Mutating a nanobody against a universal stress protein

A leucine on one strand of the target presents its backbone for hydrogen bonding, right beside a helix rich in alanine. Together with neighboring loops, these make up the site considered here, on a protein of the universal stress protein family from Actinomycetes. The binder is a nanobody. Every structure and outcome below reflects how a prediction model sees the interface, and none is a laboratory measurement.

Target sequence: MPTPALPDLLTDALVVAVDDSKPAREALRFARQLAAGLGRPLAVVSVWNYVNSPQPAGSKDTAPSEAAWQAEAEGRLAALLAEEAPEPDDEEPAEQPVGQEPVELQPVVLHGNTTPVLLEVSRRAAHLVIGSRGRGGFAGMLLGSTSDSMVRHAACPVTVVRTPATVGSTG

Starting nanobody: QVQLVESGGGLVQAEGSLRLSCLVSGDIKNLIAMGWYRQAPGKQREFVARIINHGPIKYADSVRGRFTISKDNSKKTLYLQMGSLQPEDTAVYYCRLLASRTYWGQGTQVTVSS

The predicted pose of the binder on its target:
């Protein structure tokens, strides 16, 4: 499966790569703080493929269309971002006609194998933020396969955001 | 410029119903979610309901089963159907649009009399 063409917005972008994992959520929170400090937009990238990603609901007996897979992946990223949005109680109520966010978010959903896609992103981005592990991480694991590959081969600066080891006794 | 305009609030008797509308105008970049929040006098603004394209609808526990959020993309309008209203539902209701930036409407008053 060829890597899809990358959106122009990723050129020179501050990027965080996410899946629906605790390390990715920590990476997202860090990246929002970094983007705010730099006064820059934050591109939030997720990657889906036919093998590892959830199949769209209500699919026919045959394979769902690529558009259906894309829409499902877009919904998952939007749900993650909505769950991680700042609480409105943390803001002073202001009767402003336009909402003021310290960080402009740019969701991006890409299709392909995660590591090759993120390596291509690293050739365009100014900075890539990732979690130390993905959905398959376990106690005692230092780096997941994707983050290990990014540290070794990314073409831009990479920040790996560590998650505290909260399950150490079983792992 | 993005604007959110709520309508449909008013005075209603307990057990009554109201439908709130939120008309969205302007260019929205990277729409993530649309939702409703409410604020009773002297209280913090609280979550009511949220809808995401191709994602789950979420409700606050206090309104689940009584309120229904929906949207009409062709009319650029978000709705909140409120049924079985009780005096504790009295509040200013705000439409929230979460996109590249966060936008709030000015609010519409809902008053439920006993």
């Amino acid at each position: 499966m060829p890597t899809p063409a990358l959106p122009d917005l990723l050129t020179d972008a501050l990027v965080v790569a996410v899946d629906d994992s605790k390390p990715a959520r920590e990476a997202l929170r860090f990246a929002r703080q970094l983007a705010a400090g730099l006064g820059r937009p934050l591109a939030v990238v997720s990657v889906w493929n036919y093998v590892n990603s959830p199949q769209p609901a209500g699919s026919k007996d045959t394979a769902p269309s690529e558009a259906a897979w894309q829409a499902e992946a877009e919904g998952r990223l939007a749900a993650l971002l909505a769950e991680e949005a700042p609480e409105p109680d943390d803001e002073e109520p202001a009767e402003q006609p336009v909402g003021q966010e310290p960080v402009e978010l740019q969701p991006v959903v890409l299709h392909g194998n995660t590591t090759p896609v993120l390596l291509e992103v690293s050739r365009r981005a100014a900075h890539l933020v990732i979690g130390s592990r993905g959905r398959g991480g376990f106690a005692g694991m230092l780096l997941g396969s994707t983050s290990d590959s990014m540290v070794r081969h990314a073409a831009c600066p990479v920040t790996v955001v560590r998650t505290p080891a909260t399950v150490g006794s079983t792992g | 410029q993005v604007q959110l305009v709520e309508s449909g609030g008013g005075l209603v008797q307990a057990e009554g119903s109201l439908r709130l509308s939120c008309l969205v105008s302007g260019d929205i970049k990277n729409l993530i979610a649309m939702g409703w929040y409410r604020q009773a006098p002297g209280k913090q603004r609280e979550f009511v309901a949220r809808i995401i394209n191709h994602g789950p609808i979420k409700y606050a526990d206090s309104v689940r089963g009584r309120f229904t959020i929906s949207k009409d993309n062709s009319k650029k309008t978000l709705y909140l159907q409120m049924g079985s209203l009780q005096p504790e539902d009295t509040a200013v209701y705000y439409c929230r649009l979460l996109a590249s930036r966060t936008y709030w409407g000015q609010g519409t008053q809902v008053t439920v009399s006993s």

Residues are numbered sequentially along each chain, without an antibody numbering scheme. The nanobody's three binding loops, CDR1 to CDR3, meet the helix and strand, while its framework residues Tyr37 and Trp104 rest on target Pro88. Each step mutates the baseline, meaning the best design so far.

The first step is I52K in CDR2, where the binder's isoleucine lies against Ala78 and Ala79 of the target helix. The predicted consequence for complex formation is a large loss. The variant has no reliable placement on the target, plausibly because alanine methyl groups offer nothing to compensate a partly buried charge.

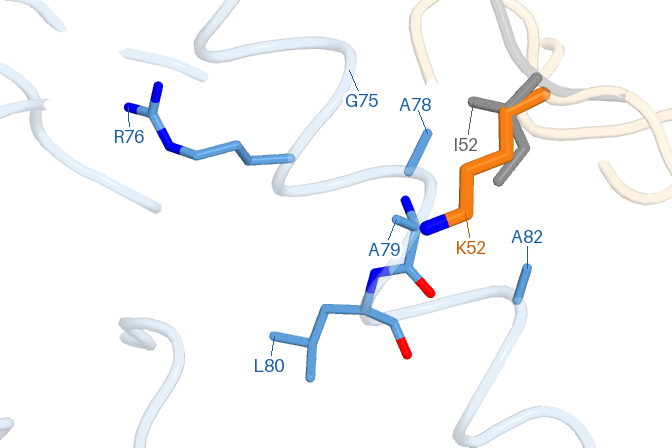
I52K laid onto the baseline pose near target Ala78, Ala79 and Ala82, with the old side chain gray, the new one orange and target residues blue. Only one of the repeated predictions is pictured each time, with dashes for its possible hydrogen bonds; the discussion ignores those that don't recur across predictions.

Next comes S100K in CDR3. Binder Ser100 touches target Glu104 and bonds to the backbone of target Leu105 through both its own backbone and its hydroxyl. The sequence containing S100K is predicted to bind far more loosely. No dependable pose emerges, suggesting that a long lysine cannot stand in for a short hydroxyl held close to the strand.

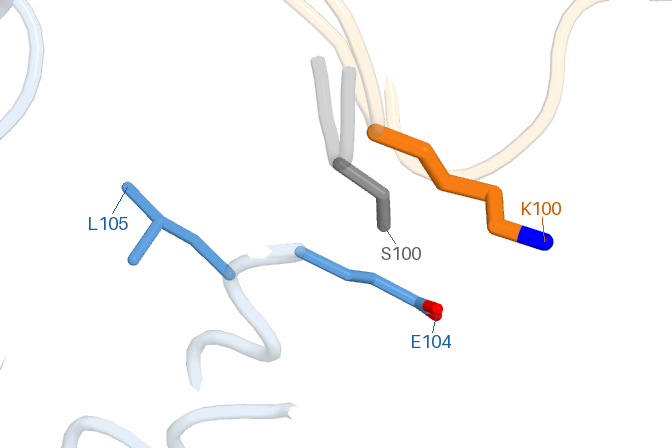
S100K beside target Glu104 and Leu105.

The third step combines R50K, S100T and R101K. Binder Arg50 rests on target Ala82, Ser100 holds the strand, and Arg101 forms a salt bridge with target Glu104. The combination is computed to be strongly unfavorable. Lys50 only grazes Ala82, Thr100 loses the hydrogen bonds to Leu105, and Lys101 finds no steady partner, although binder Ile32 gains contact with Ala82. Conservative exchanges can thus disrupt a modelled interface, but the blame cannot be apportioned here.

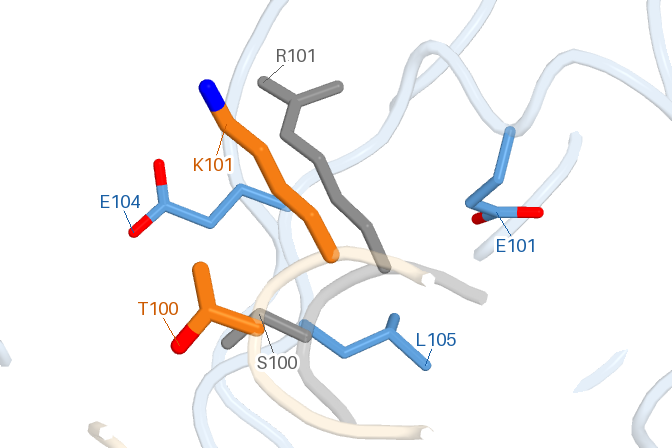
S100T and R101K with target Glu101, Glu104 and Leu105.

The fourth step joins I32G, L98R and S100D. Binder Ile32 in CDR1 contacts target Ala78 and Leu81, Leu98 in CDR3 covers target Ala82 and Ala85, and Ser100 bonds to the strand. Relative to the baseline, these mutations make a much poorer predicted binder. Its pose is uncertain. Removing a nonpolar side chain, setting a charge against alanines and bringing an acid near target Glu104 could each contribute.

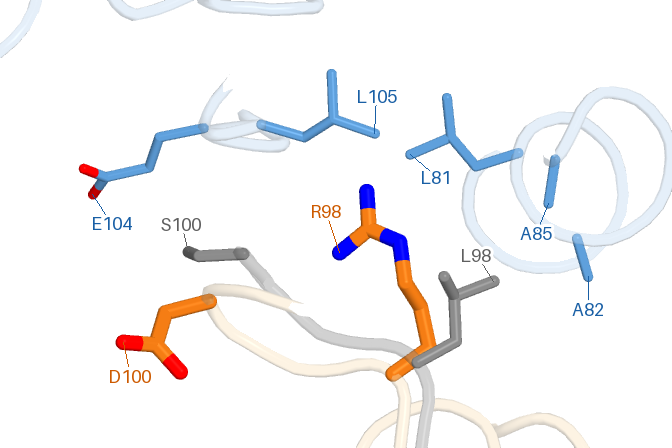
L98R and S100D laid onto the baseline pose, with target Ala82, Ala85, Glu104 and Leu105.

With L98Y, the binder's leucine over target Ala82 and Ala85 becomes a larger aromatic residue. The nanobody ends up binding worse in the prediction. The tyrosine keeps those contacts, reaches target Leu81 and Leu105, and hydrogen bonds to target Arg32 and the Leu81 backbone. Binder His54 and Arg101 also gain polar contacts, while Arg50 leaves Ala82. Accommodating the ring may carry a cost, but the contacts alone do not explain the result.

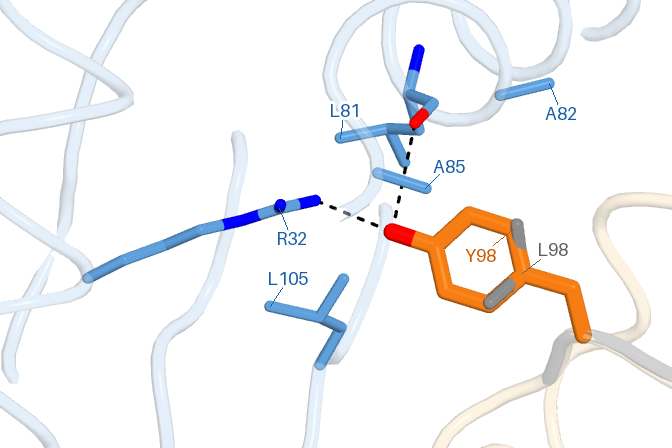
L98Y among target Arg32, Leu81, Ala82, Ala85 and Leu105.

The sixth step, still from the starting sequence, is N53V in CDR2, where the asparagine just brushes target Gly75. The predicted consequence is a gain, and this variant becomes the baseline. Val53 only skims target Gly75 and Ala78, but its neighbor Ile52 now reaches target Ala82. The benefit may therefore be indirect, arising from how the loop settles on the helix.

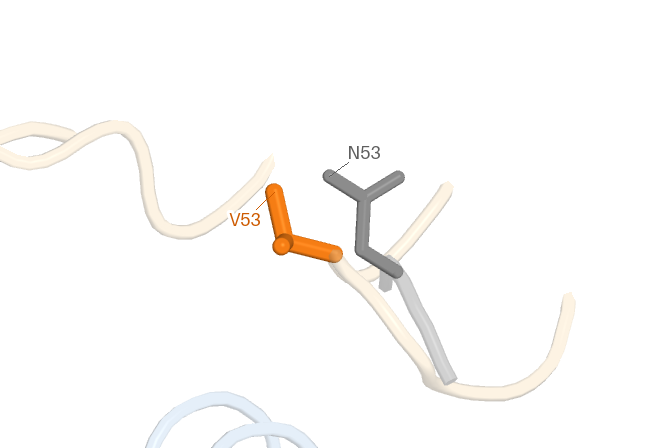
N53V, with no target residue close enough to be drawn.

N30T alters the CDR1 asparagine that lies against target Pro107. The sequence containing it is expected to bind more loosely. Thr30 retains the proline contact, but binder Arg50 leaves target Ala82 and Ser100 loses its side-chain bond to target Leu105. Threonine branches at its beta carbon, next to the backbone, and this may shift the loop and the seating of the binder.

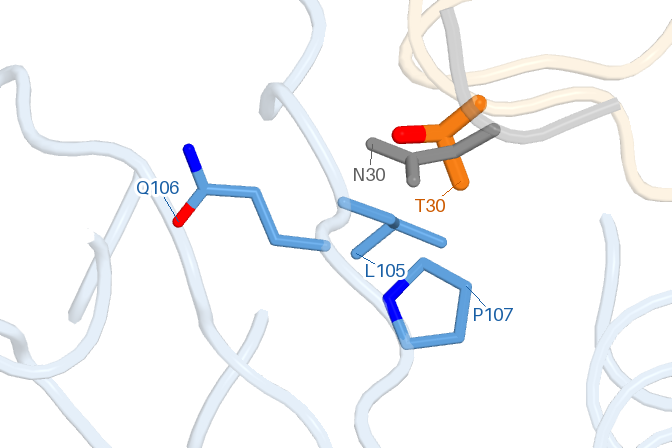
N30T beside target Leu105, Gln106 and Pro107.

N30H replaces the same asparagine, on target Pro107, with histidine. The mutation has essentially no effect on predicted binding, and the baseline keeps Asn30. The ring touches target Gln106 as well as Pro107, so it appears to fit without adding much.

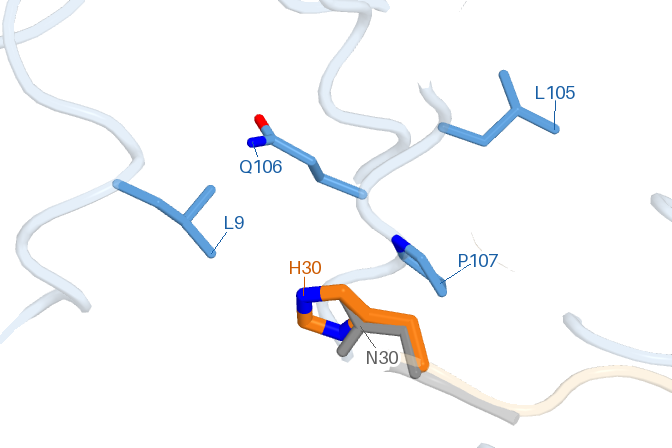
N30H with target Leu9, Leu105, Gln106 and Pro107.

N30V puts a nonpolar side chain in place of that asparagine against target Pro107. Relative to the baseline, it makes a poorer predicted binder. The proline contact survives, so the contacts give no explanation. Valine does share threonine's beta branch, which asparagine and histidine lack, suggesting that shape near the backbone matters here.

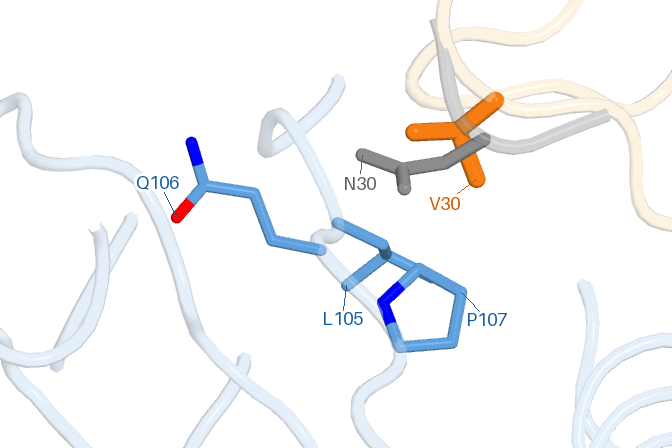
N30V beside target Leu105, Gln106 and Pro107.

The tenth step is S100T alone, adding a methyl group to the serine that touches target Glu104 and bonds to Leu105. The nanobody ends up with far worse predicted binding. The Glu104 contact and the bond between backbones persist, but the side-chain hydrogen bond disappears. The methyl probably keeps the hydroxyl from turning toward the strand.

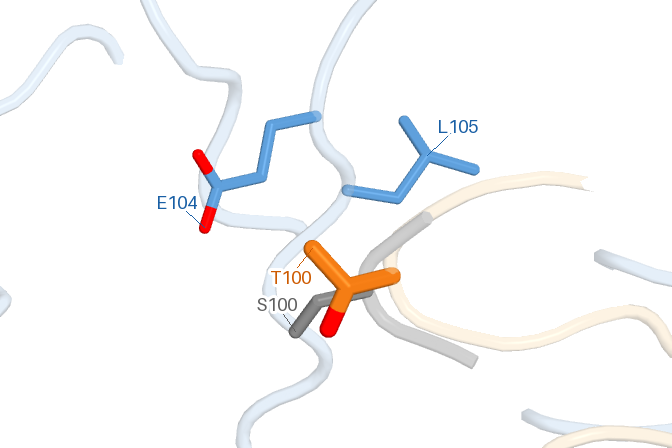
S100T beside target Glu104 and Leu105.

R101Y changes a CDR3 arginine that, in the current baseline, makes only glancing contact with target Glu101 and Glu104. The computed effect on complex formation is a gain, and Tyr101 joins Val53 in the baseline. The ring lies against target Pro102 and Glu104, while binder Ser100 gives up its packing against Glu104. A broad aromatic face may suit this loop better than a flexible, loosely paired charge.

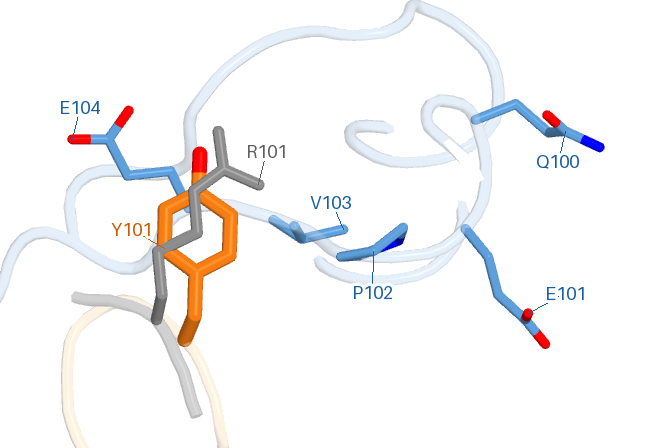
R101Y with the target loop from Gln100 to Glu104.

A33R enlarges a CDR1 alanine that scarcely reaches target Ala82. The resulting sequence is predicted to bind much more loosely. It cannot be placed with confidence, probably because a long, charged side chain has no room between the nanobody and the helix.

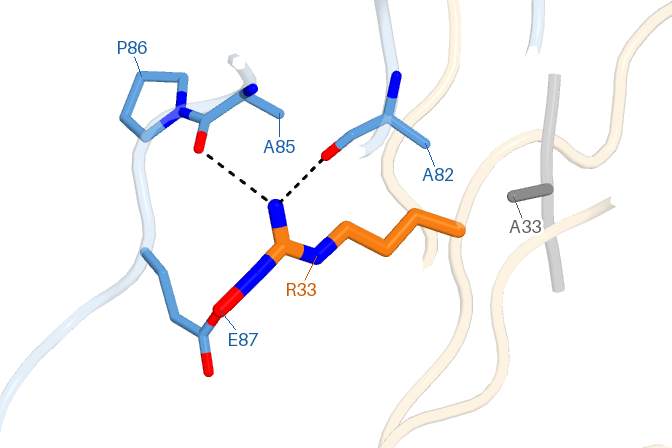
A33R near target Ala82, Ala85, Pro86 and Glu87.

A33V makes a smaller, uncharged addition to the same alanine near target Ala82. In the model it is strongly unfavorable. Val33 now presses on Ala82, but binder Leu98 loses its contact with that residue. Taken with A33R, this suggests that the light touch of Ala33 marks a tight space that tolerates little extra bulk.

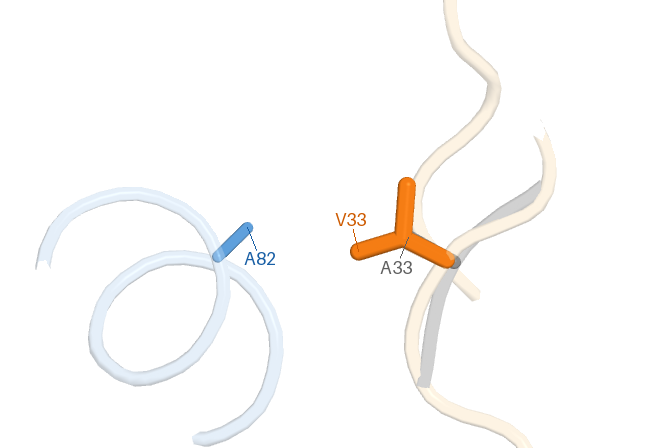
A33V beside target Ala82.

V53K replaces the CDR2 valine that skims target Glu74, Gly75 and Ala78. Relative to the baseline, it makes a roughly equivalent predicted binder, and Val53 stays. Lysine grazes the same residues without forming a salt bridge to Glu74. Since such different side chains fare alike, the earlier gain here may owe more to removing asparagine than to adding valine.

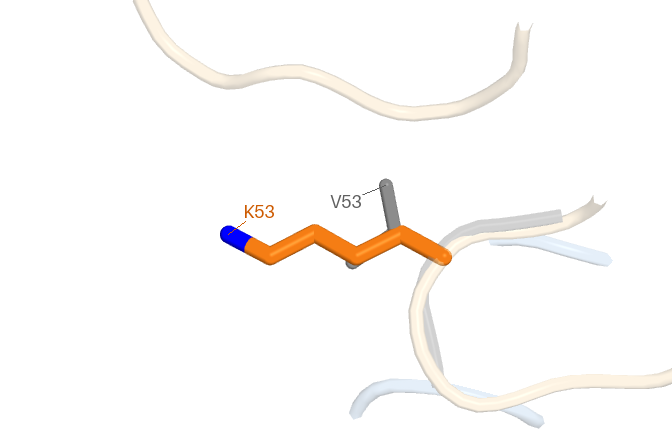
V53K, with no target residue near enough to be shown.

The fifteenth step combines N30G, A33L and G55L. Binder Asn30 contacts target Pro107, while Ala33 and the CDR2 residue Gly55 lightly touch target Ala82 and Gly75, respectively. The nanobody ends up binding far worse in the prediction, with no reliable pose. Crowding at position 33 would fit the earlier steps, though adding one glycine and removing another could also reshape the loops.

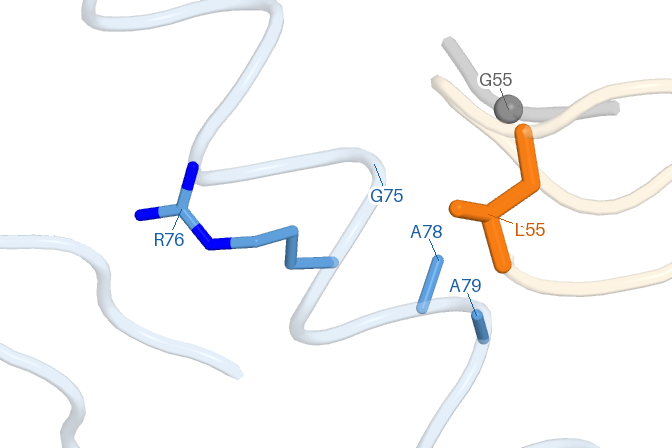
G55L laid onto the baseline pose, with target Gly75, Arg76, Ala78 and Ala79.

I32P, G55S and S100R follow together. Binder Ile32 lies on target Ala78 and Leu81, Gly55 sits near target Gly75, and Ser100 bonds to target Leu105. The predicted consequence is a large loss, and the placement is unresolved. Proline may distort CDR1, and arginine may fit position 100 as poorly as lysine does, but no single cause is isolated.

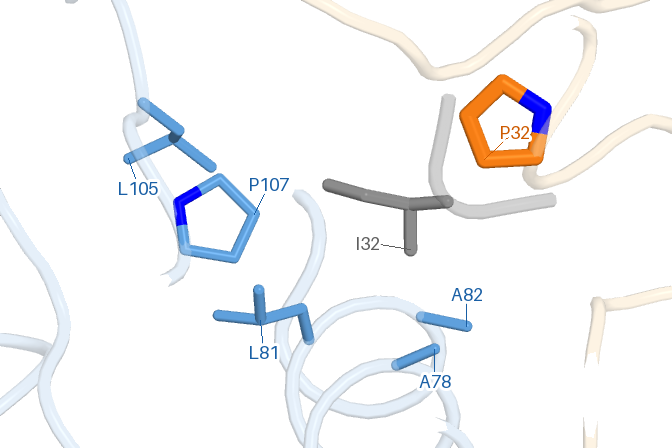
I32P laid onto the baseline pose, with target Ala78, Leu81, Ala82, Leu105 and Pro107.

The seventeenth step combines I32F, K58E and L98Y. Binder Ile32 contacts target Ala78 and Leu81, Lys58 in CDR2 brushes target Glu83, and Leu98 covers target Ala82 and Ala85. This sequence is predicted to bind more tightly, and all three mutations enter the baseline. Phe32 spans Ala78, Leu81 and Ala82, Tyr98 keeps the leucine's contacts, and Glu58 sits near the like charge of Glu83.

Fuller coverage of the helix by phenylalanine is a plausible reason, but no variant tests it alone. Because L98Y by itself lowers predicted binding in the starting sequence, it may either depend on its new neighbors or be carried along at a cost.

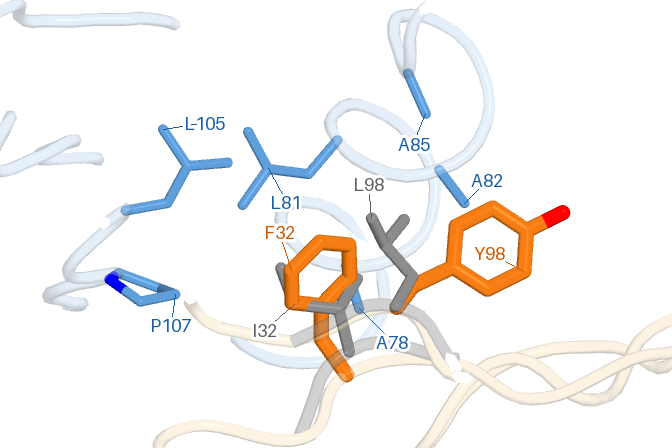
I32F and L98Y with target Ala78, Leu81, Ala82 and Ala85.

The next step joins F32W, A33P and Y101S. Binder Phe32 covers target Ala78, Leu81 and Ala82, Ala33 just reaches Ala82, and Tyr101 rests on target Pro102 and Glu104. Relative to the baseline, these mutations make a much poorer predicted binder, with no trustworthy pose. A larger ring beside a rigid proline may deform CDR1, while serine gives up the aromatic surface in CDR3.

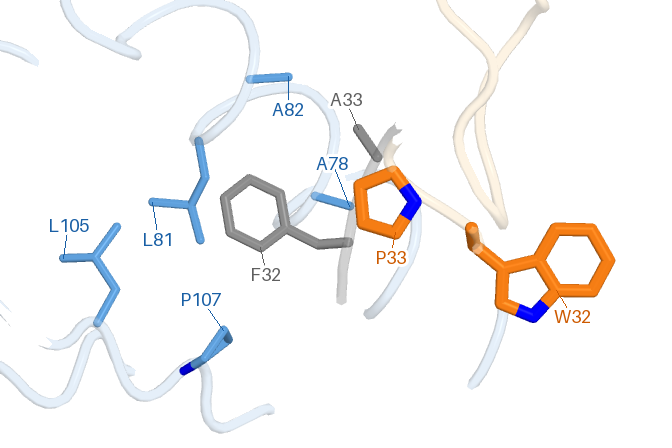
F32W and A33P laid onto the baseline pose, with target Ala78, Leu81, Ala82, Leu105 and Pro107.

The best design overall comes from the seventeenth step and carries I32F, N53V, K58E, L98Y and R101Y. Its interface is modelled with confidence, and it is predicted to bind far better than the starting nanobody.

Final sequence: QVQLVESGGGLVQAEGSLRLSCLVSGDIKNLFAMGWYRQAPGKQREFVARIIVHGPIEYADSVRGRFTISKDNSKKTLYLQMGSLQPEDTAVYYCRLYASYTYWGQGTQVTVSS

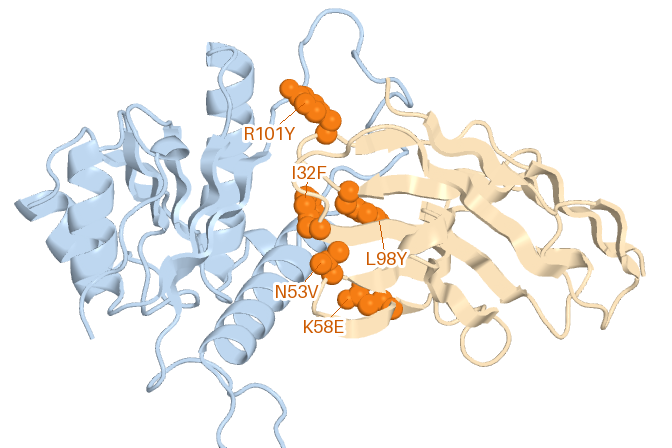
The whole final complex, with the target pale blue, the binder pale orange and side chains that differ from the start as orange spheres.

Against this target, the predictions favor nonpolar coverage of the helix from Ala78 to Ala85, supplied here by binder Phe32, Ile52 and the ring of Tyr98, with a small alanine at position 33. At the strand they favor Ser100, whose backbone and hydroxyl both bond to target Leu105, followed by an aromatic residue at binder position 101 against target Pro102 and Glu104. Around these, binder Lys29 forms a salt bridge with target Glu104, and the framework rests on target Pro88 and Asp89.

At the edges, the predictions accept asparagine or histidine at binder position 30 and prefer valine or lysine to asparagine at 53. They disfavor beta branching at 30, added bulk at 33, lysine at 52 and every replacement tried for Ser100, even one as similar as threonine.